Designing a minibinder for a TonB-dependent receptor-like protein

The target is a TonB-dependent receptor-like beta-barrel domain-containing protein from Acidobacteriota.

Target sequence: MDFENQIIPASVAGGVGATLTSAGRTIHQGAELGGRADYRNILGSRHSLWIRSAYTWLPVAEFASRRFSSISGFGAVSVTGNRLPYAPRHLVNASLGYVHATGLNAMVEGVHTAGQYADDLNSINPSPDGQRGRIPGNFIWNATVNYPIEAWRTTVFVSAKNIGDRLYIVDRARGLLPGMPRLIQVGLRFSF

Starting binder sequence: GYLYIFALINDDPAKLYILANDDDDDDSEEELEERKEQIPQQFLAPRYQKRLQRLLQQQQQQQ

Computed backbone of the complex, before any changes:
């Protein structure tokens, strides 16, 4: 009959604000939500679960002052009212974890980044060198398993990043930069 | 102290690397997760180059 449920209250860090910079005024409006729940020793067993999520919502992020593009050849084009580059409307991180009394533990997480612009012109179509254009949204999965073997002073593990091998873009402006490929890693840690 | 032995097994050939830490003050569980992220750049760079080529090919096909 022993419940050991912990619910960590969601922290809300949201609001309406304006940020002034040396390049002019920008406006940001959004919210951040997060929480964690732990279900330790479920029904008196040796099994525990936890779930965690974090969500950033940024519906407004724009140039507010009179301002022109910083892109070479486009300096006469106004960018006032365009969305700030590298400001996705949604960032989501959600994780589900498992812990056994022996110390065996595992976690899977999903990470979503919504589409975003990479320049102050809010370009959609990619340029030939890839340095202008939209950055599409993506969703990646990660997972890890750890197993401590105390008799051997060793923890063994398996870790997988970007399990679906999603091909996605992290940066355009400073050069087209892809995101991390699928990486499957095994290993051990020995204490001495 | 701690000895870490890691392998990137989805490479051909697989890549192996070893790290050592003689600091006993750190939380060992958090440090393990941190060490998983410390993959030598020489093993990552070719993978990123291949992915860049794929992105440029996708872009060319859509043009």
């Amino acid at each position: 009959m022993d419940f050991e449920n912990q619910i960590i209250p969601a922290s809300v860090a949201g609001g309406v604000g304006a940020t002034l910079t040396s390049a002019g005024r920008t406006i940001h409006q959004g919210a951040e939500l997060g929480g964690r729940a732990d279900y330790r020793n479920i029904l008196g067993s040796r099994h525990s679960l936890w779930i965690r999520s974090a969500y950033t919502w940024l519906p407004v992020a724009e140039f507010a002052s009179r301002r022109f593009s910083s892109i070479s050849g486009f300096g006469a084009v106004s960018v006032t009212g365009n969305r700030l580059p590298y400001a996705p409307r949604h960032l989501v991180n959600a994780s589900l974890g498992y812990v056994h009394a022996t110390g065996l533990n595992a976690m899977v997480e999903g990470v979503h980044t919504a589409g975003q612009y990479a320049d102050d012109l809010n370009s959609i179509n990619p340029s030939p060198d890839g340095q202008r254009g939209r950055i599409p949204g993506n969703f990646i999965w990660n997972a890890t398993v750890n197993y401590p073997i105390e008799a051997w002073r060793t923890t063994v593990f398996v870790s997988a990043k970007n399990i679906g091998d999603r091909l996605y873009i992290v940066d355009r402006a400073r050069g087209l930069l892809p995101g991390m490929p699928r990486l499957i890693q095994v290993g051990l840690r020995f204490s001495f | 102290g701690y000895l870490y032995i890691f392998a990137l097994i989805n490479d051909d050939p697989a890549k192996l690397y070893i790290l050592a830490n003689d600091d006993d003050d750190d939380d060992s569980e958090e440090e393990l997760e941190e060490r998983k992220e410390q993959i030598p750049q020489q093993f990552l760079a070719p993978r990123y180059q291949k992915r860049l080529q794929r992105l440029l090919q996708q872009q060319q096909q859509q043009q």

All structures here are computed, so every effect on binding is a prediction rather than a measurement.

Design 1. What happens when the starting binder receives Y4F, R51T, R54N and Q59K together? Result: Predicted binding is far weaker, and the variant cannot be placed reliably on the target. Originally, Y4 touches target R189, R51 forms a salt bridge with target D165, R54 rests against target L167, and Q59 hydrogen-bonds to the backbone of target S127 and P128. No single mutation can be blamed, and the starting binder remains the working design.

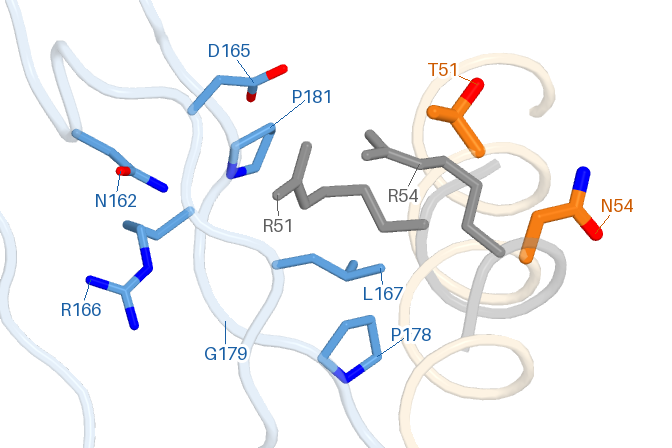
R51T and R54N overlaid on the earlier pose near target D165, R166 and L167, with old side chains gray, new ones orange and target residues blue. The close-ups each come from a single predicted structure, whose polar contacts are dashed; the text goes by what most predictions agree on, which may be fewer bonds.

Design 2. How does E29L, in the binder's helix, affect the complex? Result: Predicted affinity increases. E29 only grazes target R189, whereas leucine settles against it, and binder E33 gains a salt bridge to the same arginine. A few contacts along the binder's first strand come and go. Leucine plausibly suits the arginine's hydrocarbon stem, leaving its charged tip to E33. E29L joins the working design.

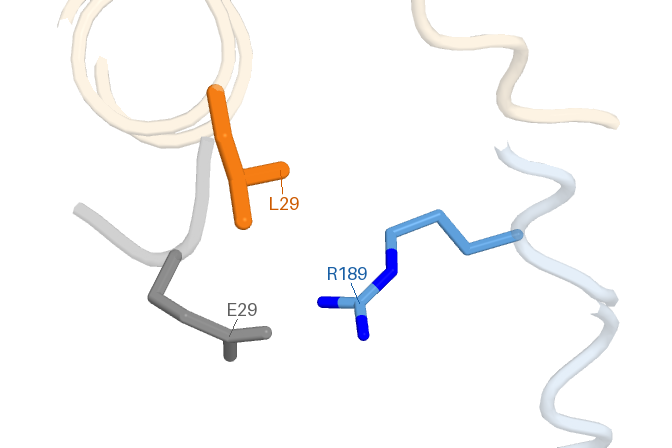
E29L beside target R189, with the old binder overlaid on the new pose.

Design 3. What does the helix mutation L52R do? Result: It is predicted to destabilize the complex greatly. Like leucine, arginine lies against target L176 and P178, and it even adds a hydrogen bond to the backbone of L176. The cost of placing a charge on this nonpolar patch probably outweighs that bond. L52 stays.

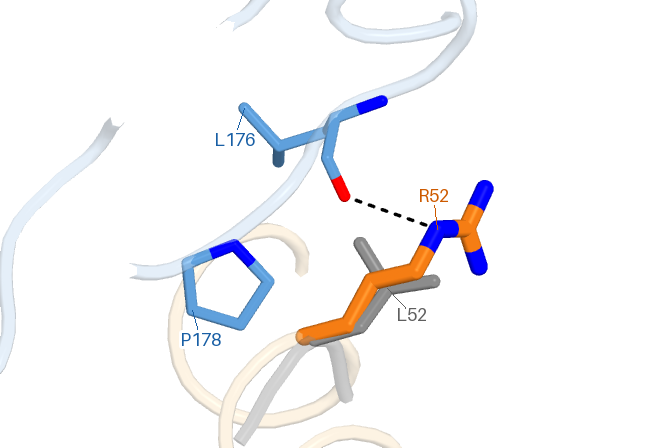
L52R with target L176 and P178.

Design 4. How does A7Y, in the binder's first strand, fare? Result: It underperforms in silico and is dropped. Alanine and tyrosine both pair with target V186 through backbone hydrogen bonding, and the ring gains no target contact. The contacts do not explain the decline.

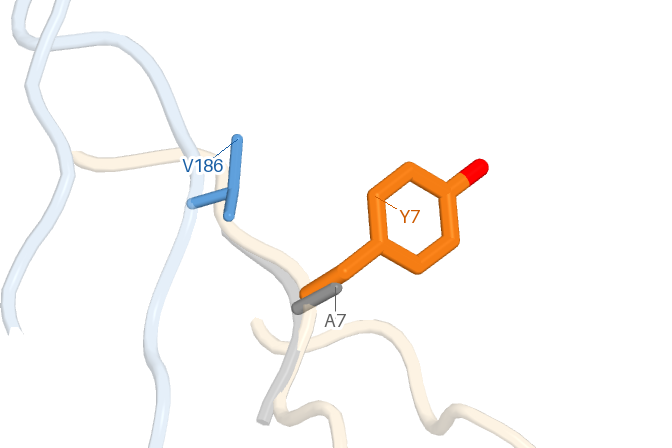
A7Y next to target V186.

Design 5. What follows from P40E in the helix? Result: This mutation is expected to enhance affinity. Glutamate keeps proline's contact with target L183 and adds a hydrogen bond to target Q185, while binder Y2 regains contact with target R189. The new bond may help, as may removing proline, which lacks the backbone NH that a helix normally uses. P40E is carried forward alongside E29L.

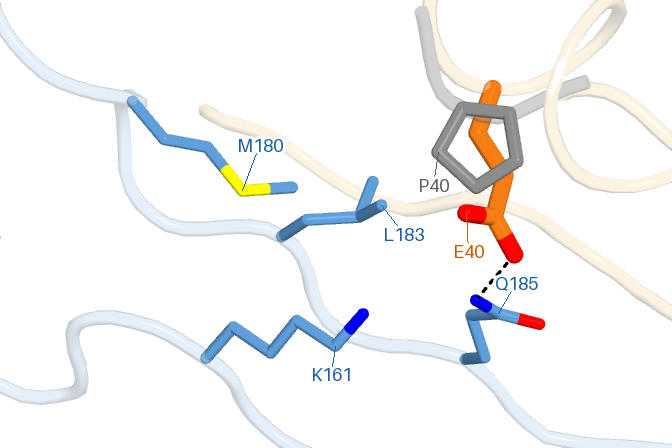
P40E among target K161, M180, L183 and Q185.

Design 6. What is the effect of L55K, farther along the helix? Result: Predicted affinity decreases sharply. Leucine nestles among target L167, I169, L176 and P178, but lysine reaches only L167. Binder L29 and E33 also lose their hold on target R189. A charged side chain seems a poor substitute in this hydrophobic cluster, and L55 is retained.

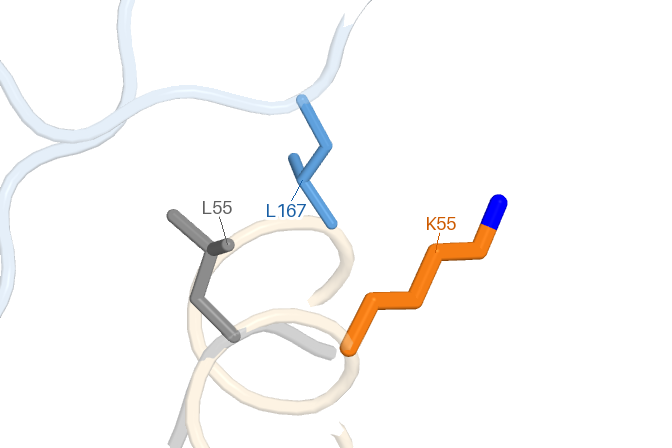
L55K near target L167, with the old binder overlaid on the new pose.

Design 7. How does Q59H, near the end of the helix, compare with the working design? Result: Predicted binding is about the same. Histidine preserves the contact with target P126 and the hydrogen bond to target R172, trading a bond to the backbone of target S127 for contact with target P128. The exchange appears even, and it is not adopted here.

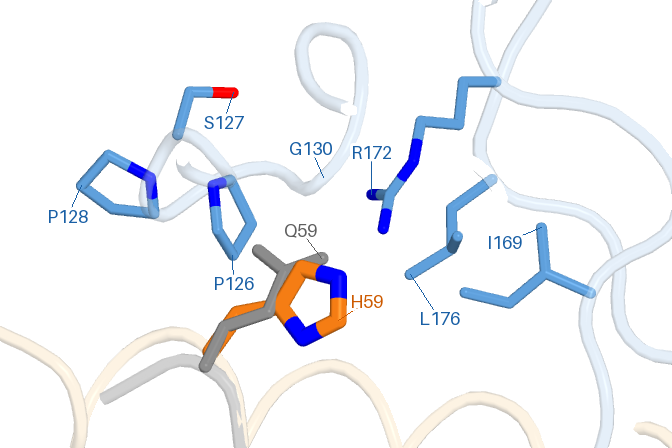
Q59H with target P126, S127, P128 and R172.

Design 8. What does R51Q do in the helix? Result: Predicted affinity hardly moves. Glutamine gives up the salt bridge to target D165 and the hydrogen bonds to the backbone of target D165 and R166, but still lies against target L167, P178 and P181. Those polar links may add little net benefit because water competes for them. The working design keeps R51.

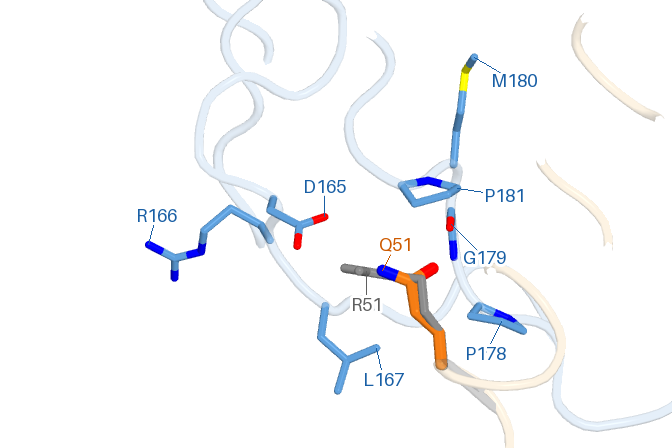
R51Q near target D165, R166, L167, P178 and P181.

Design 9. How does the complex respond to Y4I in the first strand? Result: The two versions perform alike in silico. Isoleucine touches target F157 and R189 just as tyrosine does, suggesting that an aromatic ring is unnecessary here. Binder L3 gains contact with target F190, while binder Y2 loses target R189. The working design is unchanged.

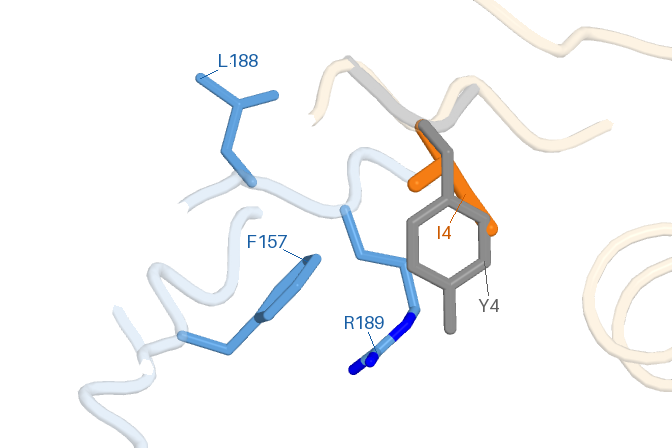
Y4I beside target F157, L188 and R189.

Design 10. What comes of L52F in the helix? Result: Expected affinity is essentially unchanged. Phenylalanine covers target L176 and P178, as leucine does. Together with L52R, this suggests that the patch tolerates extra bulk better than a positive charge. Leucine remains in place.

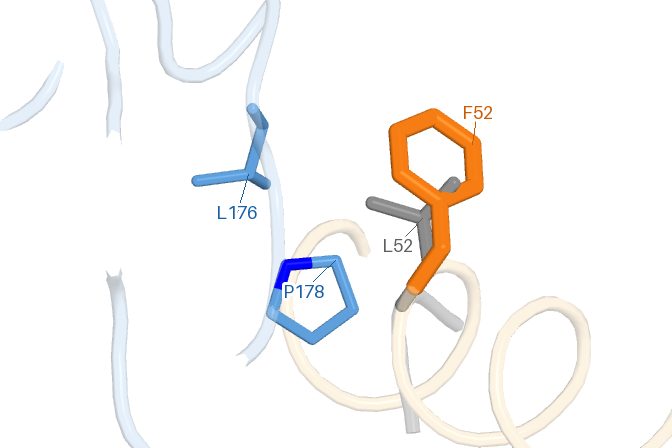
L52F with target L176 and P178.

Design 11. What does D22E do in a binder loop? Result: Predicted binding holds level. Aspartate only brushes target F192, and glutamate makes no lasting contact. A swap that preserves charge at the fringe of the interface probably has little to alter, and it is not kept.

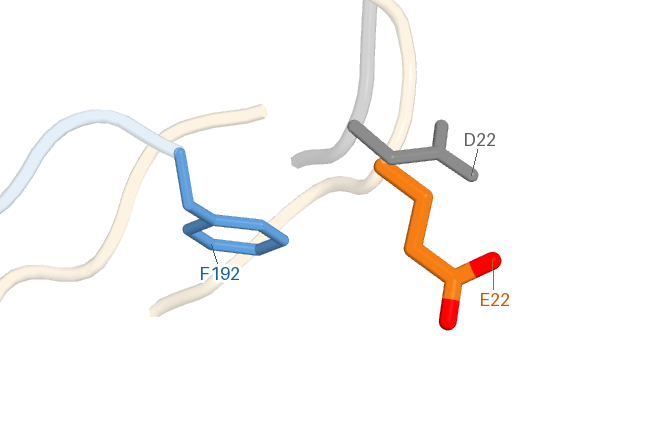
D22E near target F192.

Design 12. How does L44Y in the helix fare? Result: It is expected to reduce affinity. Tyrosine touches target M180, P181 and L183, as leucine does. The binder's first strand gains some contacts, but binder L29 and E33 lose target R189, and binder Y48 loses target G179. The larger ring may nudge the helix out of its preferred position. L44 stays.

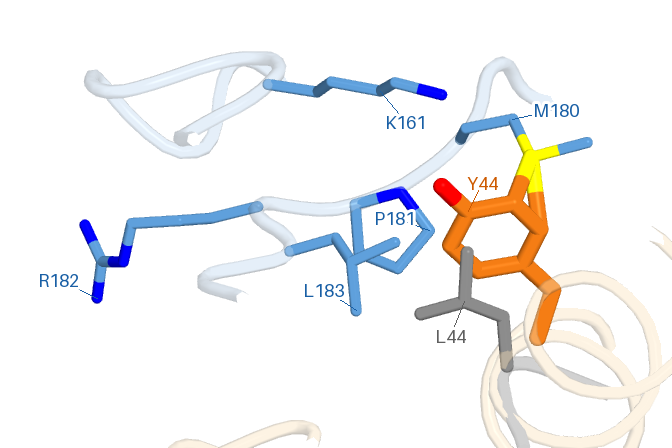
L44Y among target M180, P181, R182 and L183.

Design 13. What happens when Y4I, D12G, Q59H and Q62H are combined? Result: Predicted binding is stronger. I4 retains contact with target F157 and R189. H59 keeps target P126 and the hydrogen bond to target R172, and exchanges the bond to target S127 for contacts with target P128 and G130. Binder loop position 12 has no steady target contact before or after, and H62 loses glutamine's faint touch on target P126. Elsewhere, binder L3 and Q63 gain contact with target F190 and P128, respectively. Y4I and Q59H each make little difference alone, so the gain cannot be assigned to one mutation. All four enter the working design.

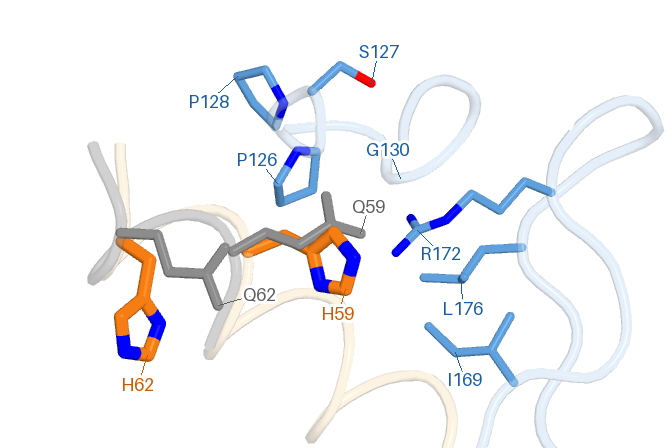
Q59H and Q62H near target P126, P128, G130 and R172.

Design 14. What is the joint effect of G1R and Y2A in the first strand and R51L and R54D in the helix? Result: Predicted affinity is about level with the working design. R1 keeps the backbone pairing with target F192 and adds a side-chain contact, while A2 only skims target S191, which tyrosine rests against. L51 retains the nonpolar contacts but loses the polar ones, and binder R47 takes over the salt bridge to target D165. D54 loses target L167. Gains and losses may cancel, and none of these mutations is kept.

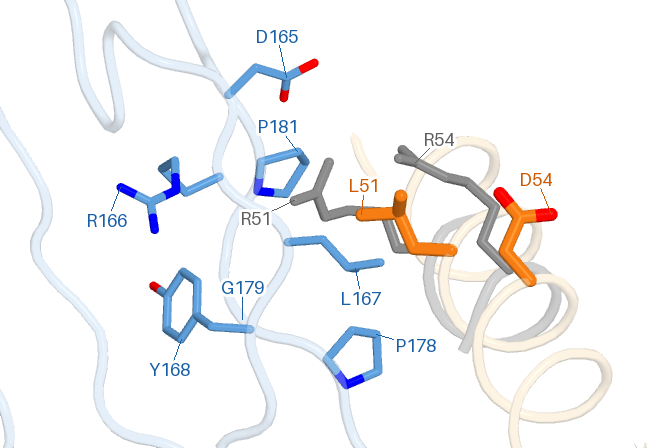
R51L and R54D near target D165, R166, L167, P178 and P181.

Design 15. How does A7I affect the first strand? Result: It is predicted to leave the stability of the complex much as it is. Backbone pairing with target V186 persists, with no added side-chain contact. Isoleucine is tolerated where tyrosine fares worse, though the contacts do not show why. A7 remains.

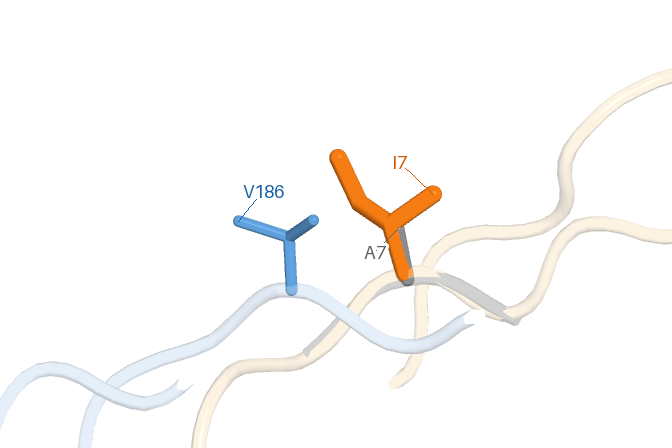
A7I next to target V186.

Design 16. What does Q57K do in the helix? Result: No real change in affinity is predicted. Neither side chain makes a lasting target contact, which probably explains why lysine is tolerated here but not at binder position 55. The mutation is set aside.

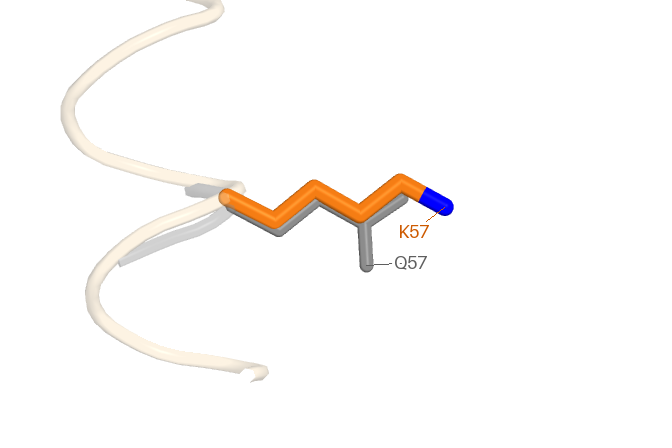
Q57K, with no target residue close enough to be drawn.

Design 17. What follows from I5F in the first strand? Result: Modeled binding is comparable. Both residues pair with the backbone of target L188 and rest against that leucine, while binder L3 loses its side-chain contact with target F190. Either hydrophobic residue appears adequate, and I5 stays.

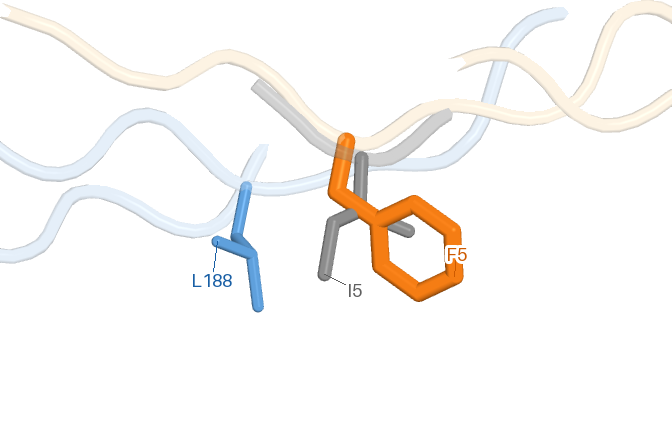
I5F beside target L188.

The best overall is design 13, which carries Y4I, D12G, E29L, P40E, Q59H and Q62H. Its predicted binding is far stronger than the starting binder's, and its interface is modeled with confidence.

Final binder sequence: GYLIIFALINDGPAKLYILANDDDDDDSLEELEERKEQIEQQFLAPRYQKRLQRLLQQHQQHQ

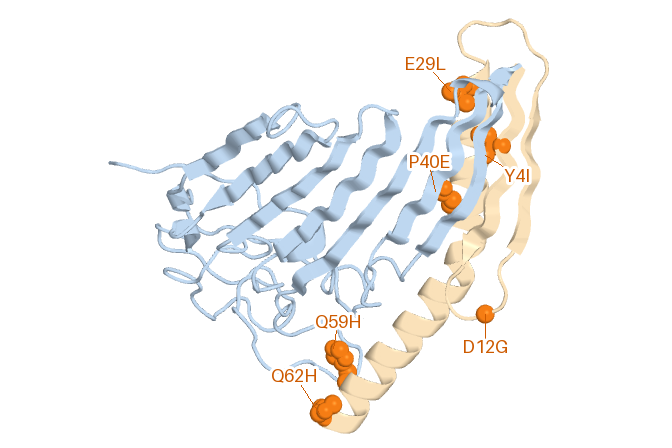
The whole final complex, with the target pale blue, the binder pale orange and side chains that differ from the start as orange spheres.

The predictions favor a binder that extends the target's sheet and lays a helix across the neighboring strands and loops. Binder positions 1, 3, 5, 7 and 9 pair through their backbones with target F192, F190, L188, V186 and I184, respectively. The strand accepts either aliphatic or aromatic side chains at positions 4 and 5, and alanine or isoleucine at 7.

On the helix, the models favor leucine at 29 against target R189, with E33 supplying the opposite charge, and glutamate over proline at 40, near target Q185. Binder L44, Y48, L52 and L55 cover the largely nonpolar surface formed by target L167, I169, L176 and P178 through P181. Position 52 also accepts phenylalanine. Position 51 can do without its salt bridge, with the tolerated replacements still touching target L167, P178 and P181, and either glutamine or histidine at 59 can hydrogen-bond to target R172.

Above all, the predictions argue against a positive charge at binder position 52 or 55, and less strongly against tyrosine at 7 or 44.